The target is a helix-turn-helix protein from Bacteroidota, possibly just one domain of it: MNILLTPHQLQMLLADASELGALKALTKVGKIKPYLKKSEAFRRFGRNNVEQWIVQGLITPRKDGNHSAAWRIDRIEIEILYKAKLAMKFL

The starting binder is a nanobody, numbered sequentially along its chain: EVKLVESGGGLVQPGGSLRLSCAASGSVSSIIVMGWYRQTPGKQRDLVADIARSGSTRYGDSVKGRFTISRDNTKNTVYLQMNSLKPEDTAVYYCYGFTIDDDDYWGQGTQVTVSS

Here is the predicted structure of the unmutated complex.
């Protein structure tokens, strides 16, 4: 089965992938935190969206070492998910 | 409100196996992750394993490959299968869970002792 993309759609996907790669590199060198706290995730992406993505297993909340702190999610994981959902609206 | 009740602890020989259970009751639909921590005297509680509602799992380094966490959605129960037990696995094991709003819940703990 072939996936039909216009040259412009392919260019947009490649630009998004390049941006995500740069973001991942910045987290690895410590320039950007590798996680988002619950409140940041809700504010940036909407509580209903984040809740549904957790239930669907598309992102996974974790408490890393400090079980009394708020749960967090992987920054790159939710950024990829968000960009993928935006791309699906055009495809 | 949520209550967590552990069972299945006990005394076992090195190399043996135990299966812990944690039954959740009350407002259980709000819990997004459940799991197990363990504590030895004088130390902080350490993550053993957790499991998200999606089935995604995580394990502490010292138990990876020996322990398996699972859940039964129909019973709101989480299980910890502990194989190849070592004396250093001796601890009080606590069931733990949290909600999307960060409400934390703990069981009362169950003793696991690995000794000849």

All structures and binding effects here are computed rather than measured, so they may be mistaken.

## Variant 1: I100A

The binder's I100, in CDR3, lay against the target's F42, E51 and W71, and its backbone hydrogen-bonded to W71. With I100A in place, the binder was predicted to underperform the starting design. It could not be placed reliably on the target, probably because alanine's methyl group was too short to cover that patch.

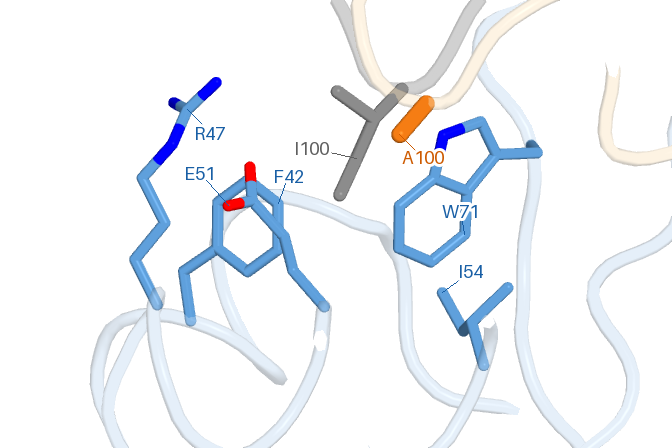
I100A near the target's F42, E51 and W71, with the old side chain gray, the new one orange and target residues blue. Throughout, dashed lines are the polar contacts of just the one model drawn; the text goes by what most predictions agree on, which may be fewer bonds.

## Variant 2: D101S

D101 in CDR3 formed a salt bridge with the target's R47 and a backbone hydrogen bond to K38. With D101S present, the binder's predicted hold tightened, and this became the working design.

The serine had no lasting contact of its own. Elsewhere, the binder's S54 gained a hydrogen bond to target T60, I100 reached target I54, and D102 settled against target K63. Giving up the salt bridge may have let the loop seat better.

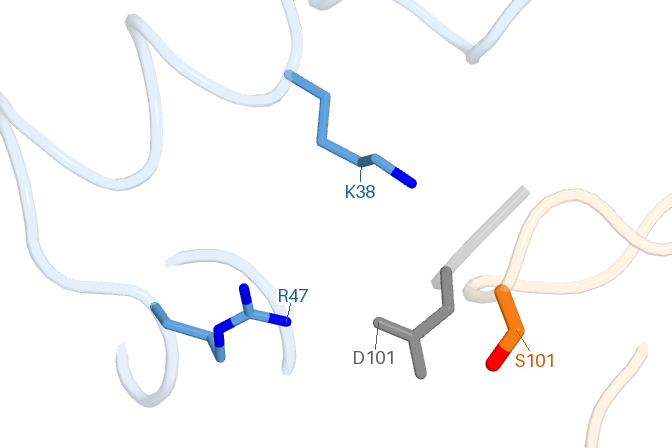
D101S beside the target's K38 and R47.

## Variant 3: F98L

The ring of F98 in CDR3 rested against the target's P61, R62, K63 and W71. The binder bearing F98L was modelled to engage the target less tightly than the working design. Leucine only grazed those residues, and a few new contacts elsewhere did not compensate. The site seemed to need a broad, flat ring as well as hydrophobicity.

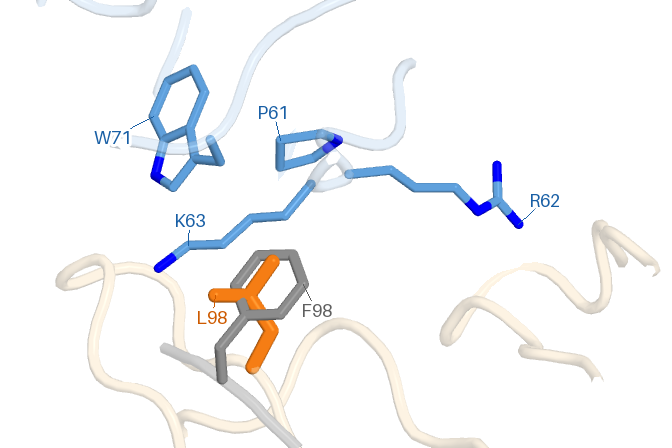
F98L among the target's P61, R62, K63 and W71.

## Variant 4: Y96S + D102L

In CDR3, Y96 leaned on the target's H67. D102 made salt bridges with target K38 and K63, touched A70, and hydrogen-bonded to K63 and the W71 backbone. What followed from Y96S + D102L was a large predicted impairment, with no dependable binding pose. Losing an aromatic ring or putting leucine in a polar spot could each have been responsible.

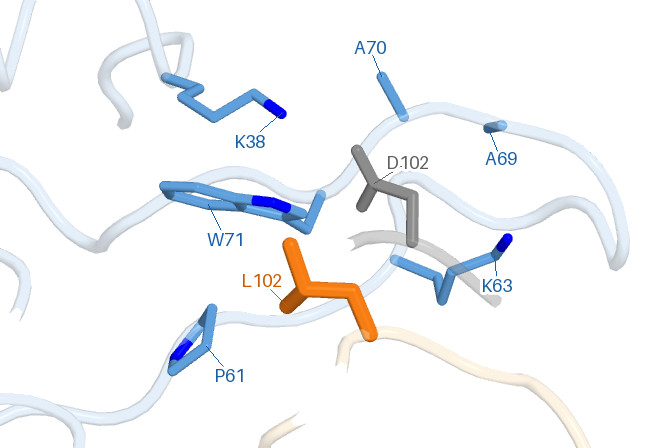
D102L near the target's K38, K63, A70 and W71.

## Variant 5: S56R

S56 in CDR2 touched the target's T60 and hydrogen-bonded to R62. S56R was computed to be unfavorable for binding.

Arginine kept the T60 contact and found a salt bridge with target E77, but the bond to R62 disappeared. So did the contacts from binder S54 to target T60 and from I100 to target I54. A long, positive side chain beside R62 probably unsettled more than the new salt bridge repaid.

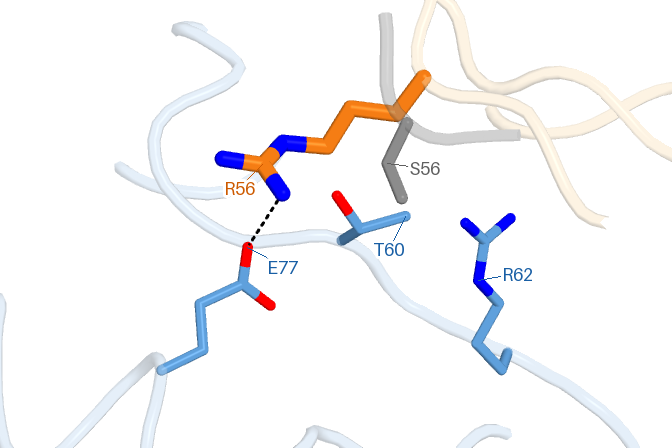
S56R with the target's T60, R62 and E77.

## Variant 6: D102S

D102 still paired with the target's K38 and K63 and contacted A70 and the W71 backbone. With D102S in place, the binder was predicted to outperform the working design, and it took over that role, now carrying D101S + D102S.

Serine gave up both salt bridges but stayed against A70, kept the bond to the W71 backbone and added another to W71. The binder's S101 gained a backbone hydrogen bond to target K38, while Y96 and W106 came to rest on target G65. Exposed salt bridges often contribute little, and a compact hydrogen-bonding group apparently fitted better.

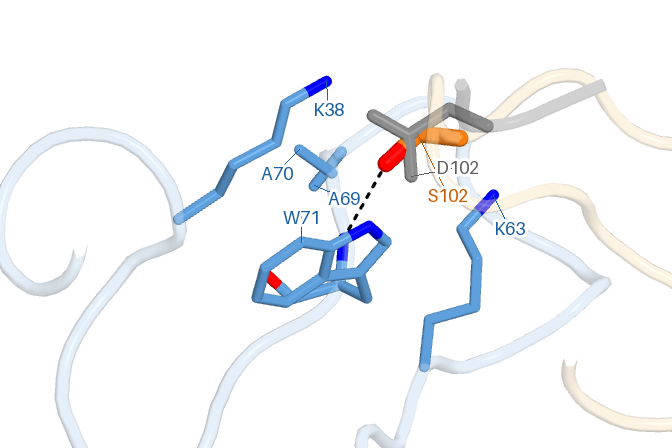
D102S beside the target's K38, K63, A70 and W71.

## Variant 7: R53L + Y96W

R53 in CDR2 lay against the target's V55, and Y96 now sat on target G65. With R53L + Y96W present, the modelled grip tightened, and both mutations joined the working design.

Leucine kept the V55 contact, tryptophan covered both K63 and G65, and the binder's S56 gained contact with target T60. Leucine is a natural partner for valine, and a larger ring can span more of a loop, but neither mutation was tried alone, so the credit could not be divided.

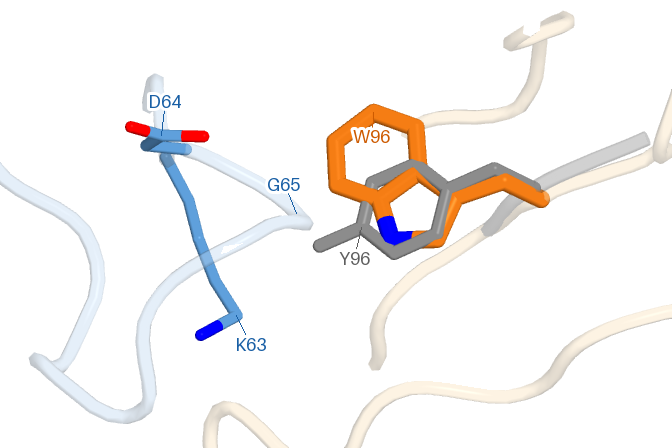
Y96W against the target's K63, D64 and G65.

## Variant 8: F98R

F98 remained nestled among the target's P61, R62, K63 and W71. The binder bearing F98R was predicted to engage far less tightly than the working design, and no convincing complex emerged. Arginine removed the ring and brought a positive charge next to R62 and K63, which likely explains why it fared worse than leucine had.

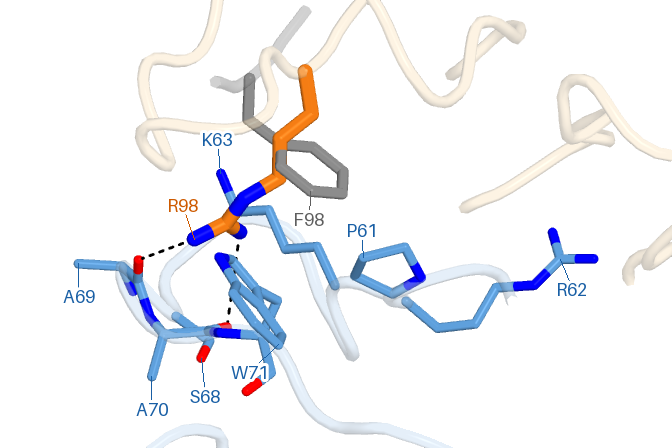
F98R near the target's P61, R62, K63 and W71.

## Variant 9: I100N + S102V

I100 touched the target's E51 and I54, S102 touched A70, and both hydrogen-bonded to W71. The pair I100N + S102V led to a severe impairment in predicted binding, leaving the pose uncertain. Asparagine made a nonpolar contact polar, while valine replaced a hydroxyl with a branched hydrophobic group. Either could have done the damage.

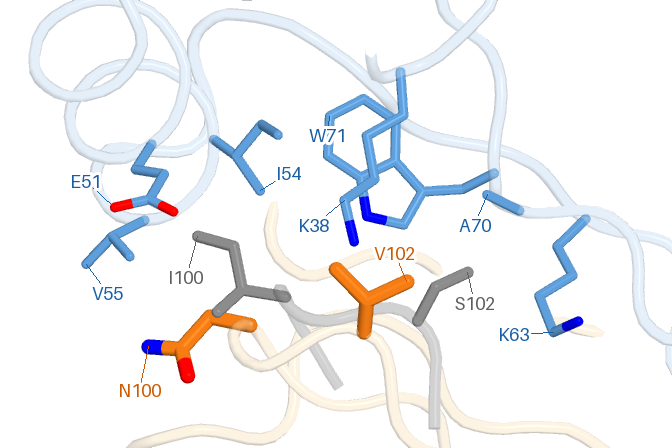
I100N + S102V laid onto the earlier design's pose, near the target's E51, I54, A70 and W71.

## Variant 10: T57Q + W96H

T57 in CDR2 only brushed the target's R62, while W96 covered K63 and G65. T57Q + W96H was unfavorable for binding in the prediction.

Glutamine stayed just as peripheral, and histidine held no consistent contact. The binder's R58 gained a salt bridge with target D64 and S102 a hydrogen bond to K63, but framework residues Q44 and W106 lost target N66 and G65. The smaller ring at 96 was the likelier cause, though it was not tested separately.

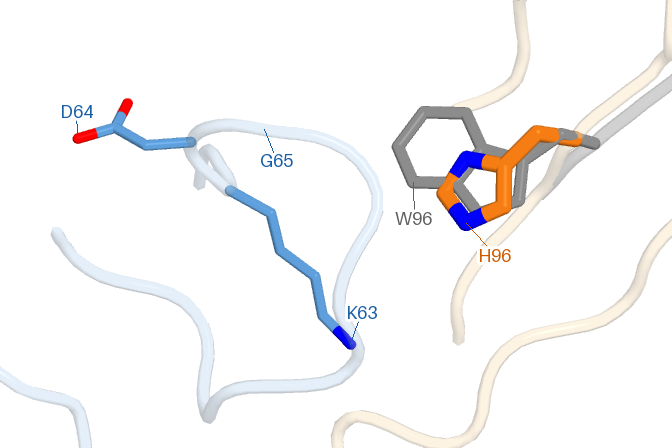
W96H by the target's K63, D64 and G65.

## Variant 11: I32T + S54K

I32 in CDR1 contacted the target's I54 and P61. The binder's S54, in CDR2, touched target G57 and hydrogen-bonded to T60. With I32T + S54K in place, the binder was expected to underperform the working design.

Threonine reached only P61. Lysine lay along target Q56 and G57 without the T60 bond, and the binder's S56 also lost its packing against T60. Both mutations gave something up, so the cost may have been shared.

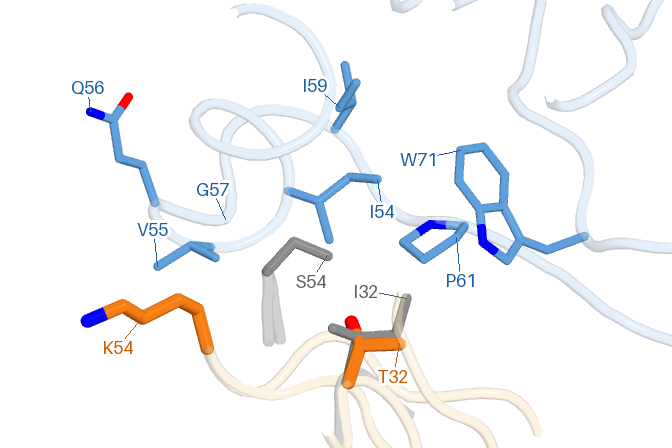
I32T + S54K near the target's I54, Q56, G57 and P61.

## Variant 12: R58W

R58 in CDR2 lay alongside the target's R62, despite their like charges, and hydrogen-bonded to the K63 backbone. With R58W present, the predicted hold loosened greatly.

Tryptophan hardly reached R62 and made no bond to K63. The binder's V33 picked up target P61, but Q44 lost target N66, and W96 and W106 lost G65. Arginine's reach and hydrogen bond apparently helped hold this target loop in place, outweighing any repulsion.

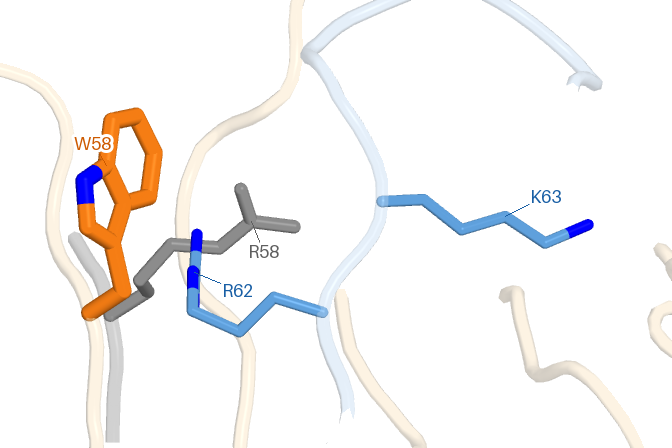
R58W next to the target's R62 and K63.

## Variant 13: I32G + F98D

I32 and F98 both touched the target's P61, with I32 also on I54 and F98 on R62, K63 and W71. The binder bearing I32G + F98D engaged far less tightly than the working design in the model, and its position could not be pinned down. Two hydrophobic contacts around P61 were removed at once, and any attraction between aspartate and the nearby positive residues seemed insufficient to replace them.

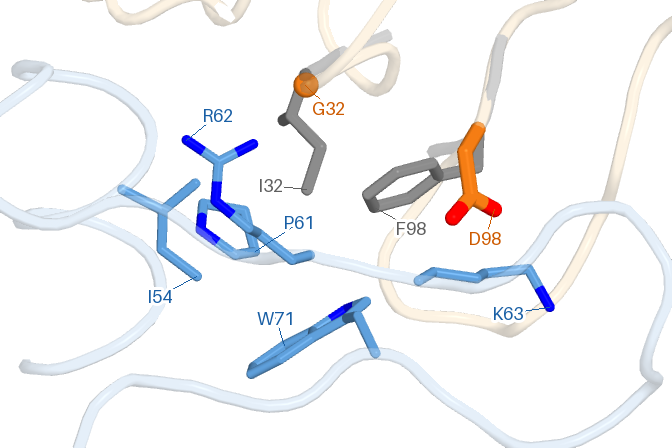
I32G + F98D laid onto the earlier design's pose, around the target's I54, P61, R62, K63 and W71.

## Variant 14: D50Y

D50 in CDR2 formed a salt bridge with the target's R62. What followed from D50Y was a major predicted impairment, with no trustworthy pose. Unlike the aspartates at 101 and 102, this one appeared important, perhaps because it offset the neighboring charges of target R62 and binder R58. Tyrosine's bulk may also have interfered.

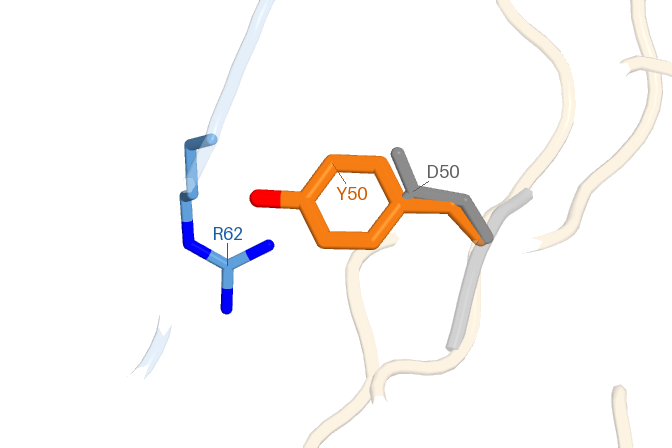
D50Y laid onto the earlier design's pose, beside the target's R62.

## Variant 15: S102P

S102 sat against the target's A70 and hydrogen-bonded to the W71 backbone. S102P was computed to be strongly unfavorable, and the binder found no well-defined placement. Proline has neither a hydroxyl nor a backbone NH to donate a hydrogen bond, and its ring may also have distorted CDR3.

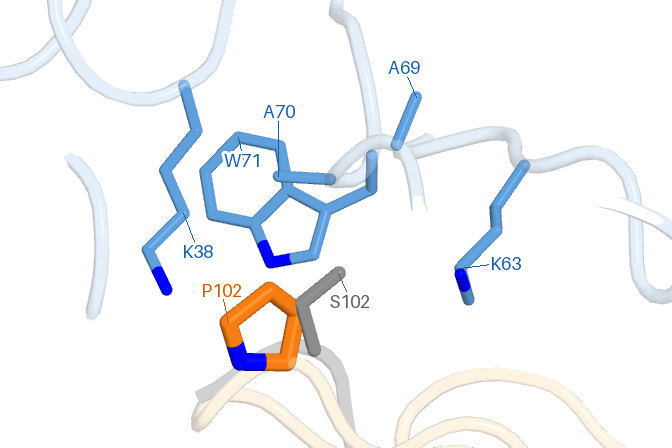
S102P laid onto the earlier design's pose, near the target's K38, K63, A70 and W71.

## Variant 16: S102N

This mutation replaced the same serine, with its contacts to target A70 and W71. With S102N in place, the binder roughly matched the working design in predicted binding, so serine stayed.

Asparagine hydrogen-bonded to target K63 and the backbones of S68 and W71, and lay against A70 and W71. The extra contacts brought no net gain, suggesting that a small, neutral, polar residue was enough.

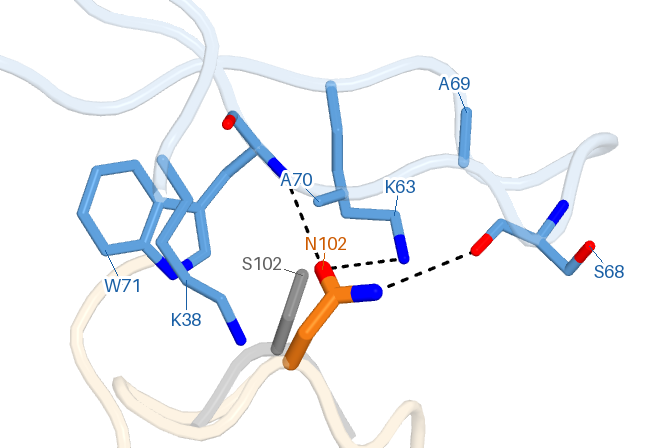
S102N among the target's K63, S68, A70 and W71.

## Variant 17: L53W + F98L

L53 rested on the target's V55, and F98 on P61, R62, K63 and W71. With L53W + F98L present, the predicted hold loosened sharply, and no reliable pose remained. F98L alone had caused a smaller setback in an earlier design. Tryptophan may have added crowding at V55, but its share was not isolated.

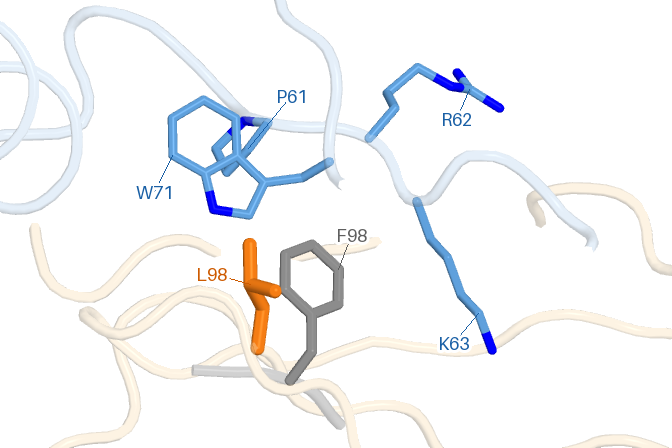
F98L with the target's P61, R62, K63 and W71.

## Variant 18: I100M

I100 lay against the target's E51 and I54, with its backbone bonded to W71. The binder bearing I100M was modelled to engage about as tightly as the working design, which kept its isoleucine. Methionine preserved all these contacts. Set beside the alanine result, this suggested that nonpolar bulk mattered more than exact shape.

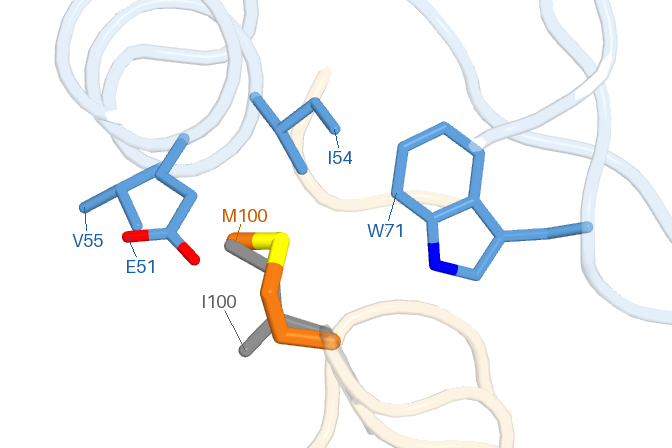
I100M against the target's E51, I54, V55 and W71.

## Variant 19: D50W + S56Y

D50 and S56 both held the target's R62, by a salt bridge and a hydrogen bond respectively, and S56 also touched T60. D50W + S56Y brought a large impairment in predicted binding, with no credible complex. Large rings replaced two small polar partners of R62, probably crowding it. This agreed with the earlier single mutations at both positions.

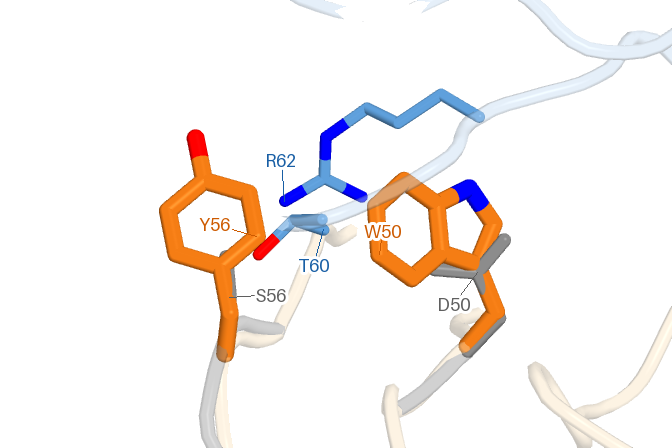
D50W + S56Y laid onto the earlier design's pose, by the target's T60 and R62.

## What the predictions favor

The best design was variant 7, carrying R53L + Y96W + D101S + D102S, and it was predicted to bind far better than the start, with a confidently modelled interface: EVKLVESGGGLVQPGGSLRLSCAASGSVSSIIVMGWYRQTPGKQRDLVADIALSGSTRYGDSVKGRFTISRDNTKNTVYLQMNSLKPEDTAVYYCWGFTISSDDYWGQGTQVTVSS

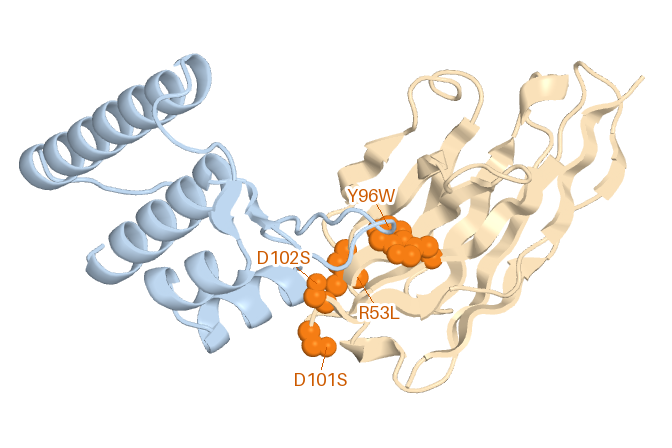
The whole final complex, with the target pale blue, the binder pale orange and the side chains that differ from the start as orange spheres.

The interface centered on the target's loop from T60 to W71 and the neighboring helix bearing E51, I54 and V55. There the predictions favored phenylalanine at binder position 98, against target P61, R62, K63 and W71, and isoleucine or methionine at 100, against E51 and I54. With less certainty, because the mutations were paired, they favored a large aromatic at 96 over target K63 and G65, isoleucine at 32, leucine at 53 and serine at 54.

Around target R62, they favored keeping the binder's D50, S56 and R58 as a polar network, while the binder's D104 retained its salt bridge with target K63. At the CDR3 tip, small neutral residues did better than aspartate: serine at 101, and serine or asparagine at 102 to hydrogen-bond with the target's W71 backbone.

The changes to avoid, by these predictions, were shrinking or charging the hydrophobic contacts, crowding target R62 with bulky residues, and putting proline or probably other nonpolar side chains at binder position 102. Salt bridges were a poor guide on their own, since two improvements removed them and two setbacks added them.